# Designing a helical minibinder against RecX

RecX is a bacterial protein that regulates the recombinase RecA. The site considered here is mostly helical, with a short loop, and mixes nonpolar, polar and charged side chains.

Target sequence: MSAQLTDEEALNRVASYCSAAEHCRAEVNEKLQRWGIAYETIARILERLETEKYIDDERYCRAFVNDKFRFAKWGKMKIAQGLYMKKIPSDVAWRHLNEIDEEEYLSILRDLLASKRKSIHAKDDYELNGKLMRFAVSRGFELKDIRRCIEIPEEEEQFS

Starting binder sequence: RRRFDEFDEEFELYLEAILEDADGEDFAAAFAMFLEFFRIFLRSRGVDDREEIARYFRRWYRLFLRIYRRFRR

In silico complex, binder last:
């Protein structure tokens, strides 16, 4: 049996960990388990860290959404997947995802599609649009938004 | 003939993208990715009825198997 840390010793160590970077409750829980901390001690430490605001899953979620949307250029579905893996409740995750400004969201999607178009080899517009759609889906964007961004410009063909 | 709604079409596109990115993964890993995304997708669409979830699972699991096999050929 390894020596057991006191609650205060474990708390001090994990507080330093949390001070170095933003972590969610699930990440800290996993870290404490890897350190071999007893289950009951982990529960007390997590409660203390939350009370003292070393961790805050709302704050974590907001930062995660902003970072992945703005810098990783992820669509909402991919961001939601990441938050699910962090054990963020679905209602919390979607509250923050739905706060993303729609015009900014579509602007980022349009920029991604424009950049990707430059590297796609396709024989016609149908194949090109299919490749663009699959690319954007893989980045977590939704079909309703993708179709708006690759919509045929005004003056669409009206021959019949 | 099976009728597809908008969820079926959209889920198929996501599943193809996920399994294309998972090329080279074994069945267990690919199925885990399918199941994870299945849950996220239905929750984001507000589907929480147990019988409706089970119906989507049966349809989309068959779709998962067909797409997975296609990458093995």
């Amino acid at each position: 049996m390894s020596a057991q840390l006191t609650d205060e010793e474990a708390l001090n160590r994990v507080a330093s960990y949390c001070s170095a970077a933003e972590h969610c409750r699930a990440e800290v829980n996993e870290k404490l388990q890897r350190w071999g901390i007893a289950y009951e001690t982990i529960a007390r430490i997590l409660e203390r860290l939350e009370t003292e605001k070393y961790i805050d899953d709302e704050r974590y979620c907001r930062a995660f959404v902003n970072d992945k949307f703005r810098f990783a250029k992820w669509g909402k579905m991919k961001i939601a997947q990441g938050l699910y893996m962090k054990k963020i409740p679905s209602d919390v995750a979607w509250r923050h995802l739905n706060e993303i400004d729609e015009e900014e969201y579509l602007s980022i999607l349009r920029d991604l599609l424009a950049s990707k178009r430059k590297s796609i080899h396709a024989k016609d517009d149908y194949e090109l649009n299919g490749k663009l759609m699959r690319f954007a889906v893989s980045r977590g964007f939704e079909l309703k938004d993708i179709r708006r961004c690759i919509e045929i410009p005004e003056e669409e063909e009206q021959f019949s | 003939r099976r009728r597809f709604d908008e969820f079926d079409e959209e889920f198929e596109l996501y599943l193809e993208a996920i399994l294309e990115d998972a090329d080279g993964e074994d069945f267990a890993a690919a199925f885990a990715m399918f199941l994870e995304f299945f849950r996220i997708f239905l929750r984001s669409r507000g589907v929480d009825d147990r019988e409706e979830i089970a119906r989507y699972f049966r349809r989309w699991y068959r779709l998962f198997l067909r797409i997975y096999r296609r990458f093995r050929r």

The binder has 73 residues, so any higher residue number belongs to the target, and all mutations are in the binder. Structures and binding effects alike are computed rather than measured, and may be mistaken. The starting design, which has no reliable predicted placement on RecX, is the first running best.

## Variant 1

Can D21→E + E36→M + R39→E out-bind the running best? Yes, by a wide predicted margin, and this variant becomes the running best.

The binder now settles onto RecX. M36, on binder helix 2, lies against target Q81, Y84 and M85, a largely nonpolar patch that plausibly suits methionine better than glutamate. E39 only grazes Y84, and E21, on helix 1, has no lasting contact. M36 is the likeliest contributor, though it is not tested alone.

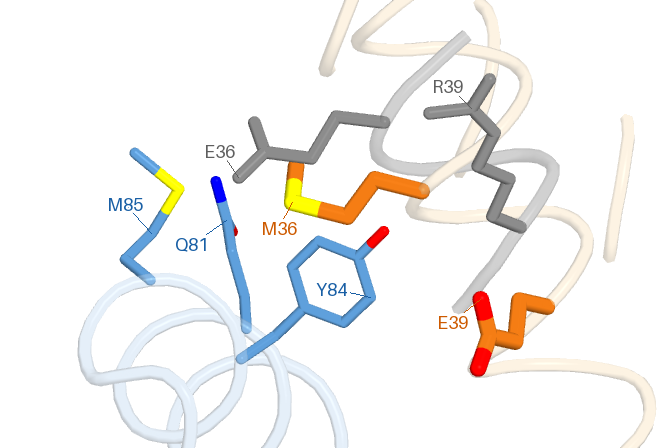
E36→M and R39→E beside target Q81, Y84 and M85, with old side chains gray, new ones orange and target residues blue. Dashes in these pictures mark polar contacts in a single prediction; a bond that most other predictions lack is treated as absent in the text.

## Variant 2

Does E6→Q + I18→N strengthen binding? Yes, predicted binding improves, and both mutations join the running best.

Neither helix 1 position had a steady contact, and Q6 still has none. N18 now hydrogen-bonds to target Q81, as an amide can and isoleucine's side chain cannot. Binder Y14 also bonds to Q81, leaving the backbone of F141, while binder R43 moves from S90 to W94. The polar pairing around Q81 may explain the gain.

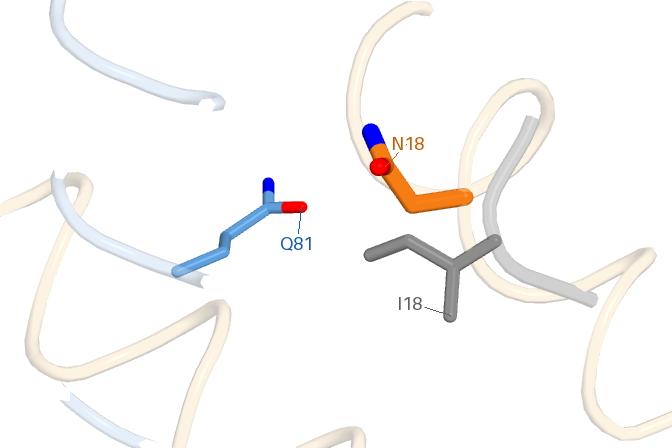
I18→N beside target Q81.

## Variant 3

Would N18→R + E21→D + F41→L + R43→H hurt binding? Yes, it is predicted to hurt badly, so the running best stands.

R18 keeps the bond to Q81 and adds one to the S138 backbone, but brings positive charge close to target K78. D21 loses a faint contact with K78, while L41 still meets M77 and H43 touches S90 and W94. Repulsion may contribute, as may the loss of binder Y14's bond to Q81 and R45's salt bridge to E142.

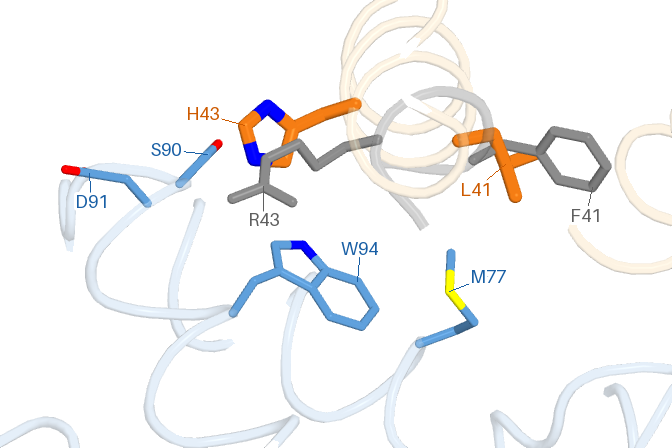
R43→H and F41→L near target M77, S90 and W94.

## Variant 4

Does D5→E + N18→H + F41→L + R43→K tend to improve or spoil binding? It tends to spoil it, severely in the model, and is set aside.

H18 gives up the bond to Q81, and so does binder Y14. K43 trades W94 for S90, L41 stays on M77, and E5 remains out of contact. Variant 3 shares both the smaller residue at 41 and the lost Y14 bond, making each a suspect.

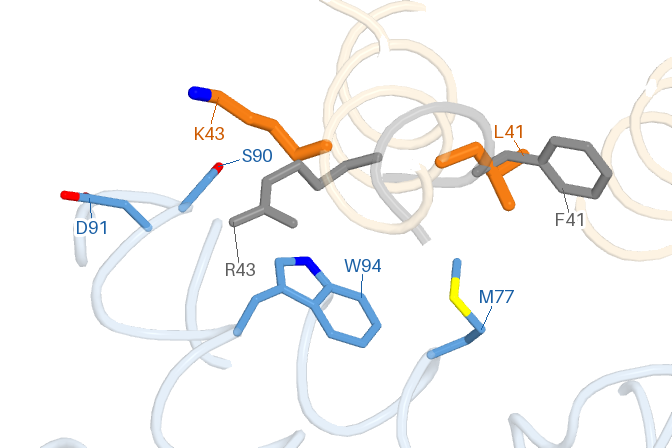
R43→K and F41→L near target M77, S90 and W94.

## Variant 5

Is E39→Y + I40→Q + R43→F + S44→V harmful or helpful to the complex? Very harmful, by prediction, and the running best stays.

The binder can no longer be placed reliably. I40 had nestled among target M77, A80, Q81 and Y84, with S44 against M77 and W94. A polar glutamine probably suits that greasy surface poorly, but the other changes along helix 2 could matter too.

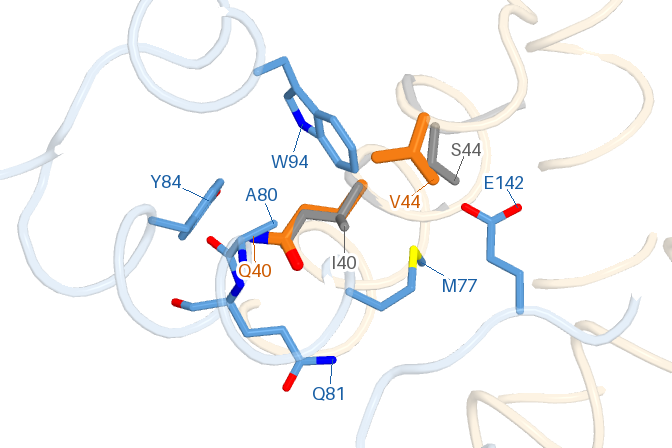
I40→Q and S44→V, laid onto the earlier pose, near target M77, A80, Q81, Y84 and W94.

## Variant 6

Can L13→F + Y14→H + F37→W + F41→G out-bind the running best? No, it is predicted to fall far short and is dropped.

No dependable pose emerges. All four original residues touched the target: L13 at L143, Y14 at M77 and Q81, F37 at Q81, and F41 at M77. Larger rings at 13 and 37 may crowd the interface, while glycine removes a side chain and tends to destabilize helices.

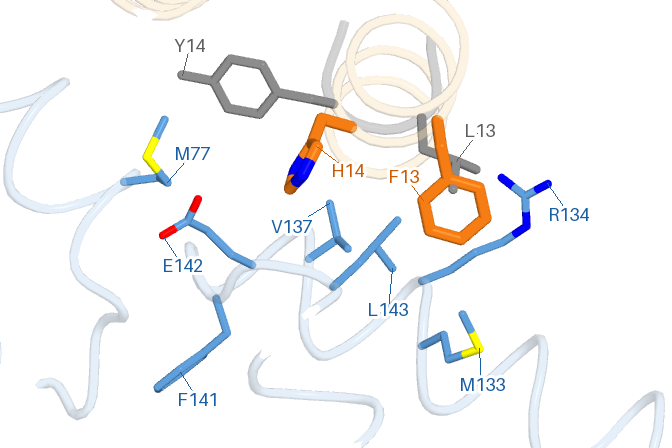
L13→F and Y14→H near target M77, V137 and L143.

## Variant 7

Does E10→H + A17→N + E21→D + M36→Y strengthen binding? No, predicted binding gets much weaker, and the running best is unchanged.

The model again finds no convincing placement. E10 had accepted a hydrogen bond from the backbone of target L143, a job well suited to a carboxylate. A17 had rested on S138, and flexible M36 on Q81, Y84 and M85, where a rigid ring may fit less easily. The causes cannot be separated.

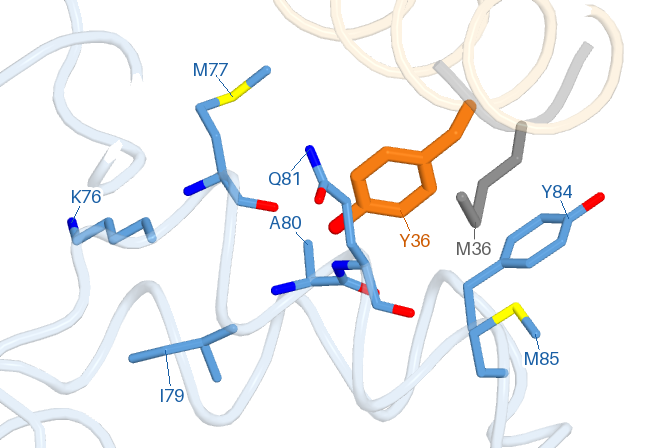
M36→Y, laid onto the earlier pose, near target Q81, Y84 and M85.

## Variant 8

Would A17→V + F37→Y hurt binding? Yes, it is predicted to hurt, and the pair is not kept.

V17 extends alanine's contact with S138 to target R134 and V137, and binder E20 gains a salt bridge to R134. However, Y37 only brushes Q81, which F37 had pressed against, and binder Y14 loses its bond there. The added hydroxyl may disturb the arrangement around Q81 enough to outweigh the gains.

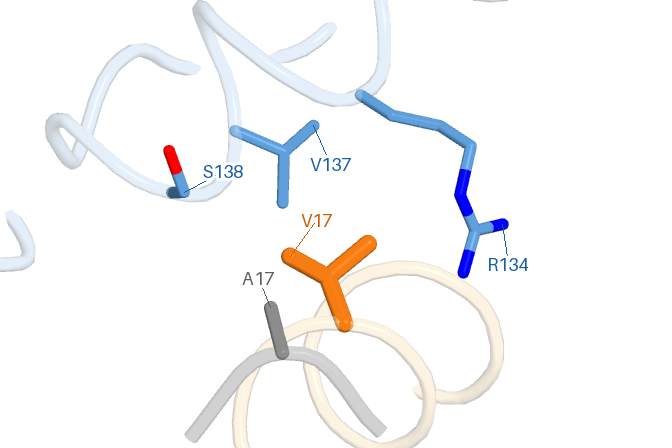
A17→V beside target R134, V137 and S138.

## Variant 9

Does L13→R + A17→F + E21→A + S44→Y tend to improve or spoil binding? The prediction is that it spoils it badly, so the running best holds.

The binder's position becomes uncertain. Arginine puts a charge where L13 met nonpolar L143. Large rings replace small A17, against S138, and S44, against M77 and W94, where there may be too little room.

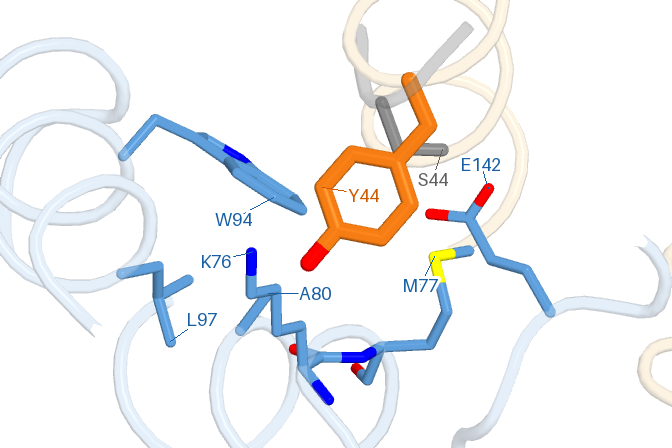
S44→Y, laid onto the earlier pose, near target M77, A80 and W94.

## Variant 10

Is L13→E + I40→V harmful or helpful? Harmful in the model, and neither mutation is carried forward.

E13 still touches target L143, but sets a charge against a hydrocarbon side chain. V40, a carbon smaller than isoleucine, keeps A80, Q81 and Y84 but no longer reaches M77. Binder E10 also loses its backbone bond to L143. Both mutations plausibly weaken nonpolar packing.

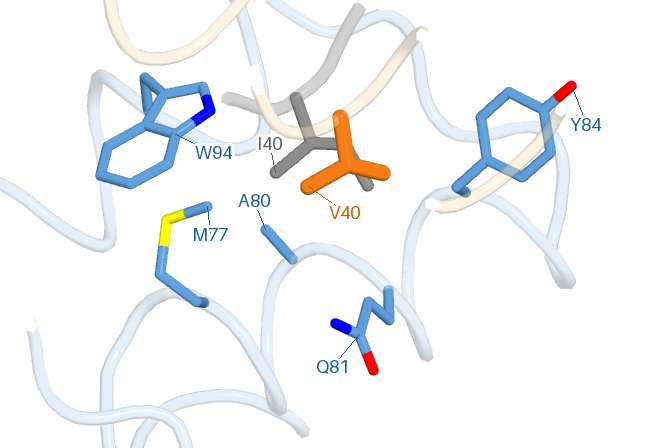
I40→V among target M77, A80, Q81 and Y84.

## Variant 11

Can Y14→L + R45→K + Y56→R out-bind the running best? No, its predicted binding falls short, and it is discarded.

Y14 had leaned on target M77 and hydrogen-bonded to Q81. Leucine has no hydroxyl and only skims M77 and V137, making it the likeliest cause. K45 preserves the salt bridge to E142, though with less packing, and position 56, on helix 3, stays out of contact.

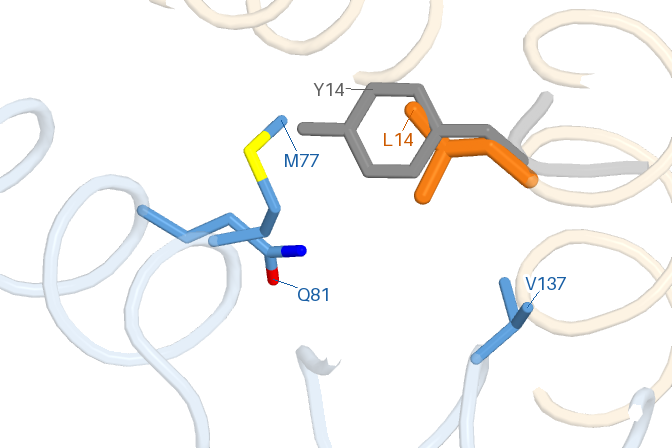
Y14→L near target M77, Q81 and V137.

## Variant 12

Does F4→L + E10→D + A17→V + A29→G strengthen binding? Yes, binding is predicted to strengthen, and this becomes the running best.

D10 hydrogen-bonds to the backbone of both L143 and K144, where E10 reached only L143. The shorter acid seems to fit this helix end well, despite the like charge of nearby E142. V17 again covers R134, V137 and S138, and binder E9 and E20 gain salt bridges to R147 and R134. L4 and G29 make no steady contact. Since V17 also appears in the weaker variant 8, it does not guarantee a gain.

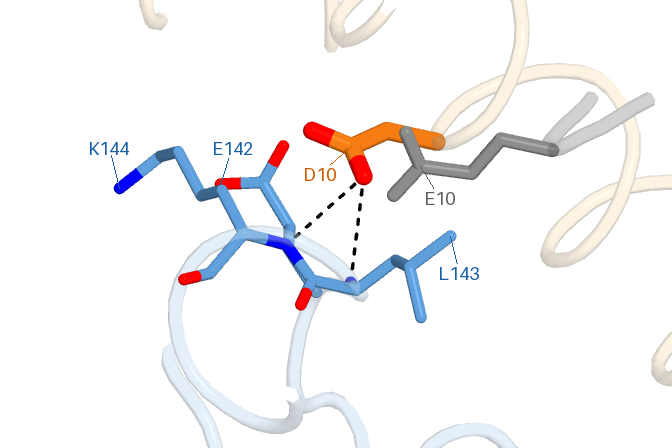
E10→D beside target E142, L143 and K144.

## Variant 13

Would D10→P + I40→K hurt binding? Yes, a large loss is predicted, and the running best stays.

No trustworthy pose remains. Proline cannot reproduce aspartate's bonds to the L143 and K144 backbone, and may distort helix 1. Lysine brings charge to the spot where I40 met M77, A80 and Q81. Either might be enough.

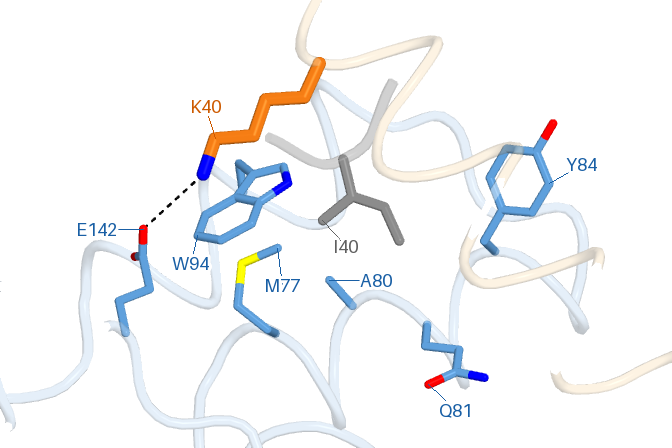
I40→K near target M77, A80 and Q81.

## Variant 14

Does E9→R + V17→L + I40→V + R43→K tend to improve or spoil binding? It is expected to spoil it considerably and is not adopted.

Reversing the charge at 9 removes the salt bridge to target R147, and binder D10 loses its bond to K144. L17 lets go of S138 and V40 of Q81, while K43 stays on S90. These losses probably add up.

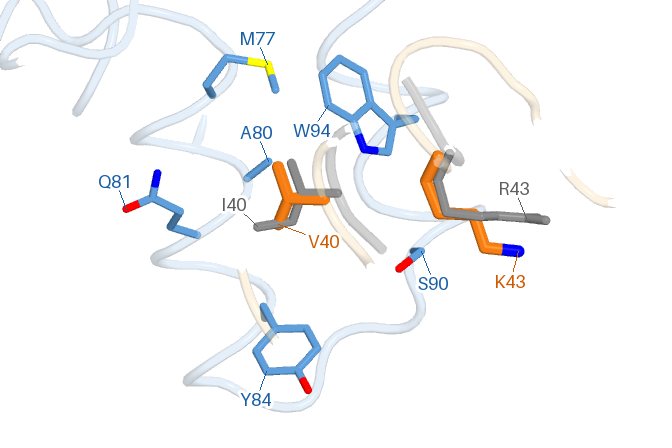
I40→V and R43→K near target M77, A80, Q81 and S90.

## Variant 15

Is D10→K + Y14→H + E20→D + I40→F harmful or helpful? Strongly harmful, as modelled, so the running best remains.

The binder shifts on the target. K10 loses the backbone bonds, H14 leaves M77 and Q81 for V137 and L143, and the shorter D20 no longer pairs with R134. F40 keeps M77 but swaps A80 and Q81 for W94 and E142. The new contacts appear to be poor replacements.

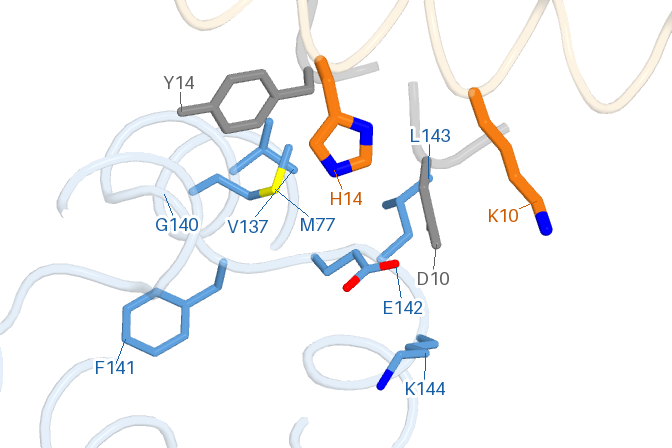
Y14→H and D10→K near target M77, V137, L143 and K144.

## Variant 16

Can E9→R + E16→D + A30→S out-bind the running best? No, it trails far behind in the prediction and is dropped.

D16 retains the salt bridge to target R134, and position 30 stays out of contact. R9 loses the bridge to R147, and neighboring D10 loses both backbone bonds. Together with variant 14, this suggests that positive charge at 9 unsettles this end of the interface.

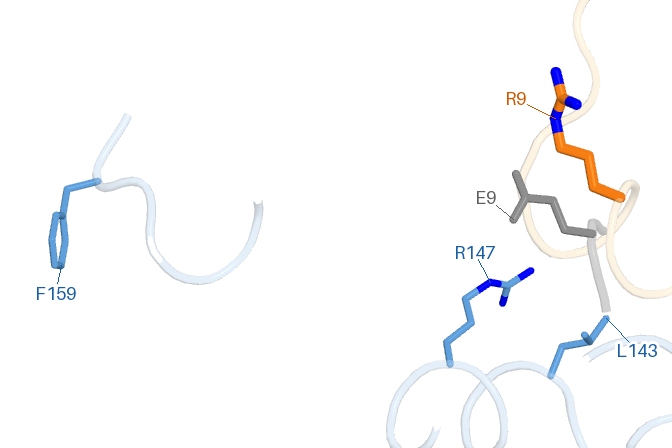
E9→R near target L143 and R147.

## Variant 17

Does E9→W + E16→N + E39→W + R45→K strengthen binding? No, predicted binding weakens sharply, and the running best is retained.

W9 rests on target L143 but cannot form the salt bridge to R147, and neutral N16 scarcely meets R134. W39 loses the hydrogen bond to S90, and K45 loses the bridge to E142. The added nonpolar contact apparently cannot repay these polar losses.

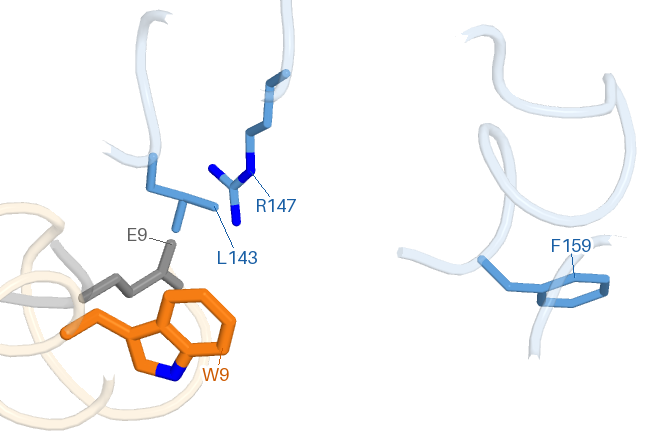
E9→W near target L143 and R147.

## Variant 18

Would E12→L + Y68→F hurt binding? No, the model shows no real effect, so the running best keeps its place.

Neither position 12, on helix 1, nor 68, on helix 3, holds a steady target contact before or after. Packing elsewhere changes only a little, consistent with a neutral result.

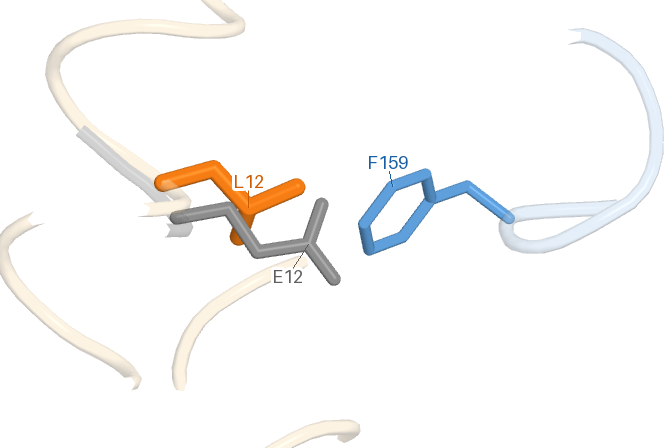
E12→L with target F159.

## Variant 19

Does Q6→M + D10→Y + E16→R + E20→R tend to improve or spoil binding? It is predicted to spoil it greatly, and is not kept.

Y10 spreads over target M77, V137, E142 and L143 but forfeits the backbone bonds. M6 only grazes K144, on which Q6 had come to rest. Arginines at 16 and 20 erase both salt bridges to R134 and may repel it. Broader packing again seems a poor trade for polar partners.

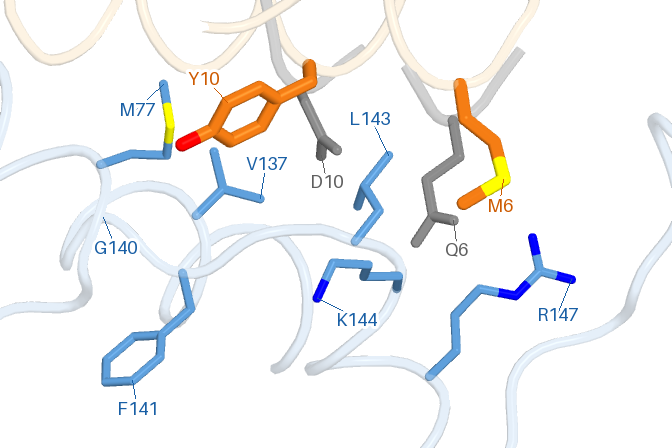
D10→Y and Q6→M near target M77, V137, L143 and K144, with the old binder laid onto the new pose.

## The best design

Variant 12 is best overall, combining its own mutations with those of variants 1 and 2. It has a confidently modelled interface and far better predicted binding than the start.

Final binder sequence: RRRLDQFDEDFELYLEVNLEEADGEDFAGAFAMFLMFFEIFLRSRGVDDREEIARYFRRWYRLFLRIYRRFRR

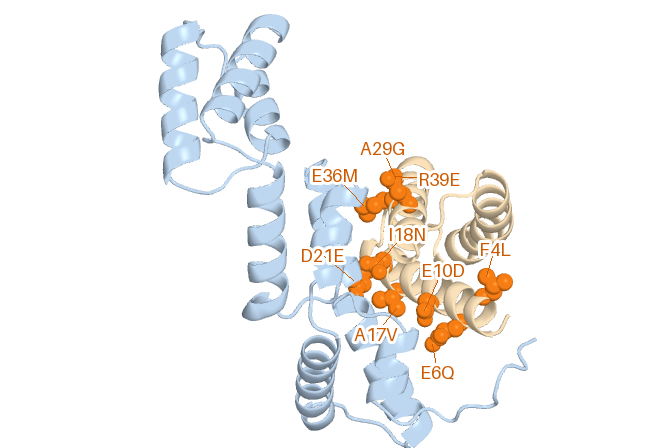
The final complex, with the target pale blue, the binder pale orange and side chains that differ from the start as orange spheres.

## What RecX wants from a binder

Because mutations come in groups, the preferences at single positions are inferences.

On binder helix 1, the predictions favor acids at 9, facing target R147, and at 16 and 20, facing R134. They favor aspartate at 10, bonding to the backbone of L143 and K144. Between these, L13 and a compact V17 cover the surface around V137, while Y14 both packs on M77 and hydrogen-bonds to Q81.

On helix 2, they favor nonpolar M36, F37, I40 and F41 across the target helix running from M77 to M85. A small S44 sits against W94, with E39 bonding to S90 and R45 pairing with E142 at the edges.

The predictions disfavor positive charge in place of the helix 1 acids, charge at 13 or 40, and loss of the tyrosine at 14. They also disfavor shrinking 40 or 41, and putting bulky rings at 17 or 44.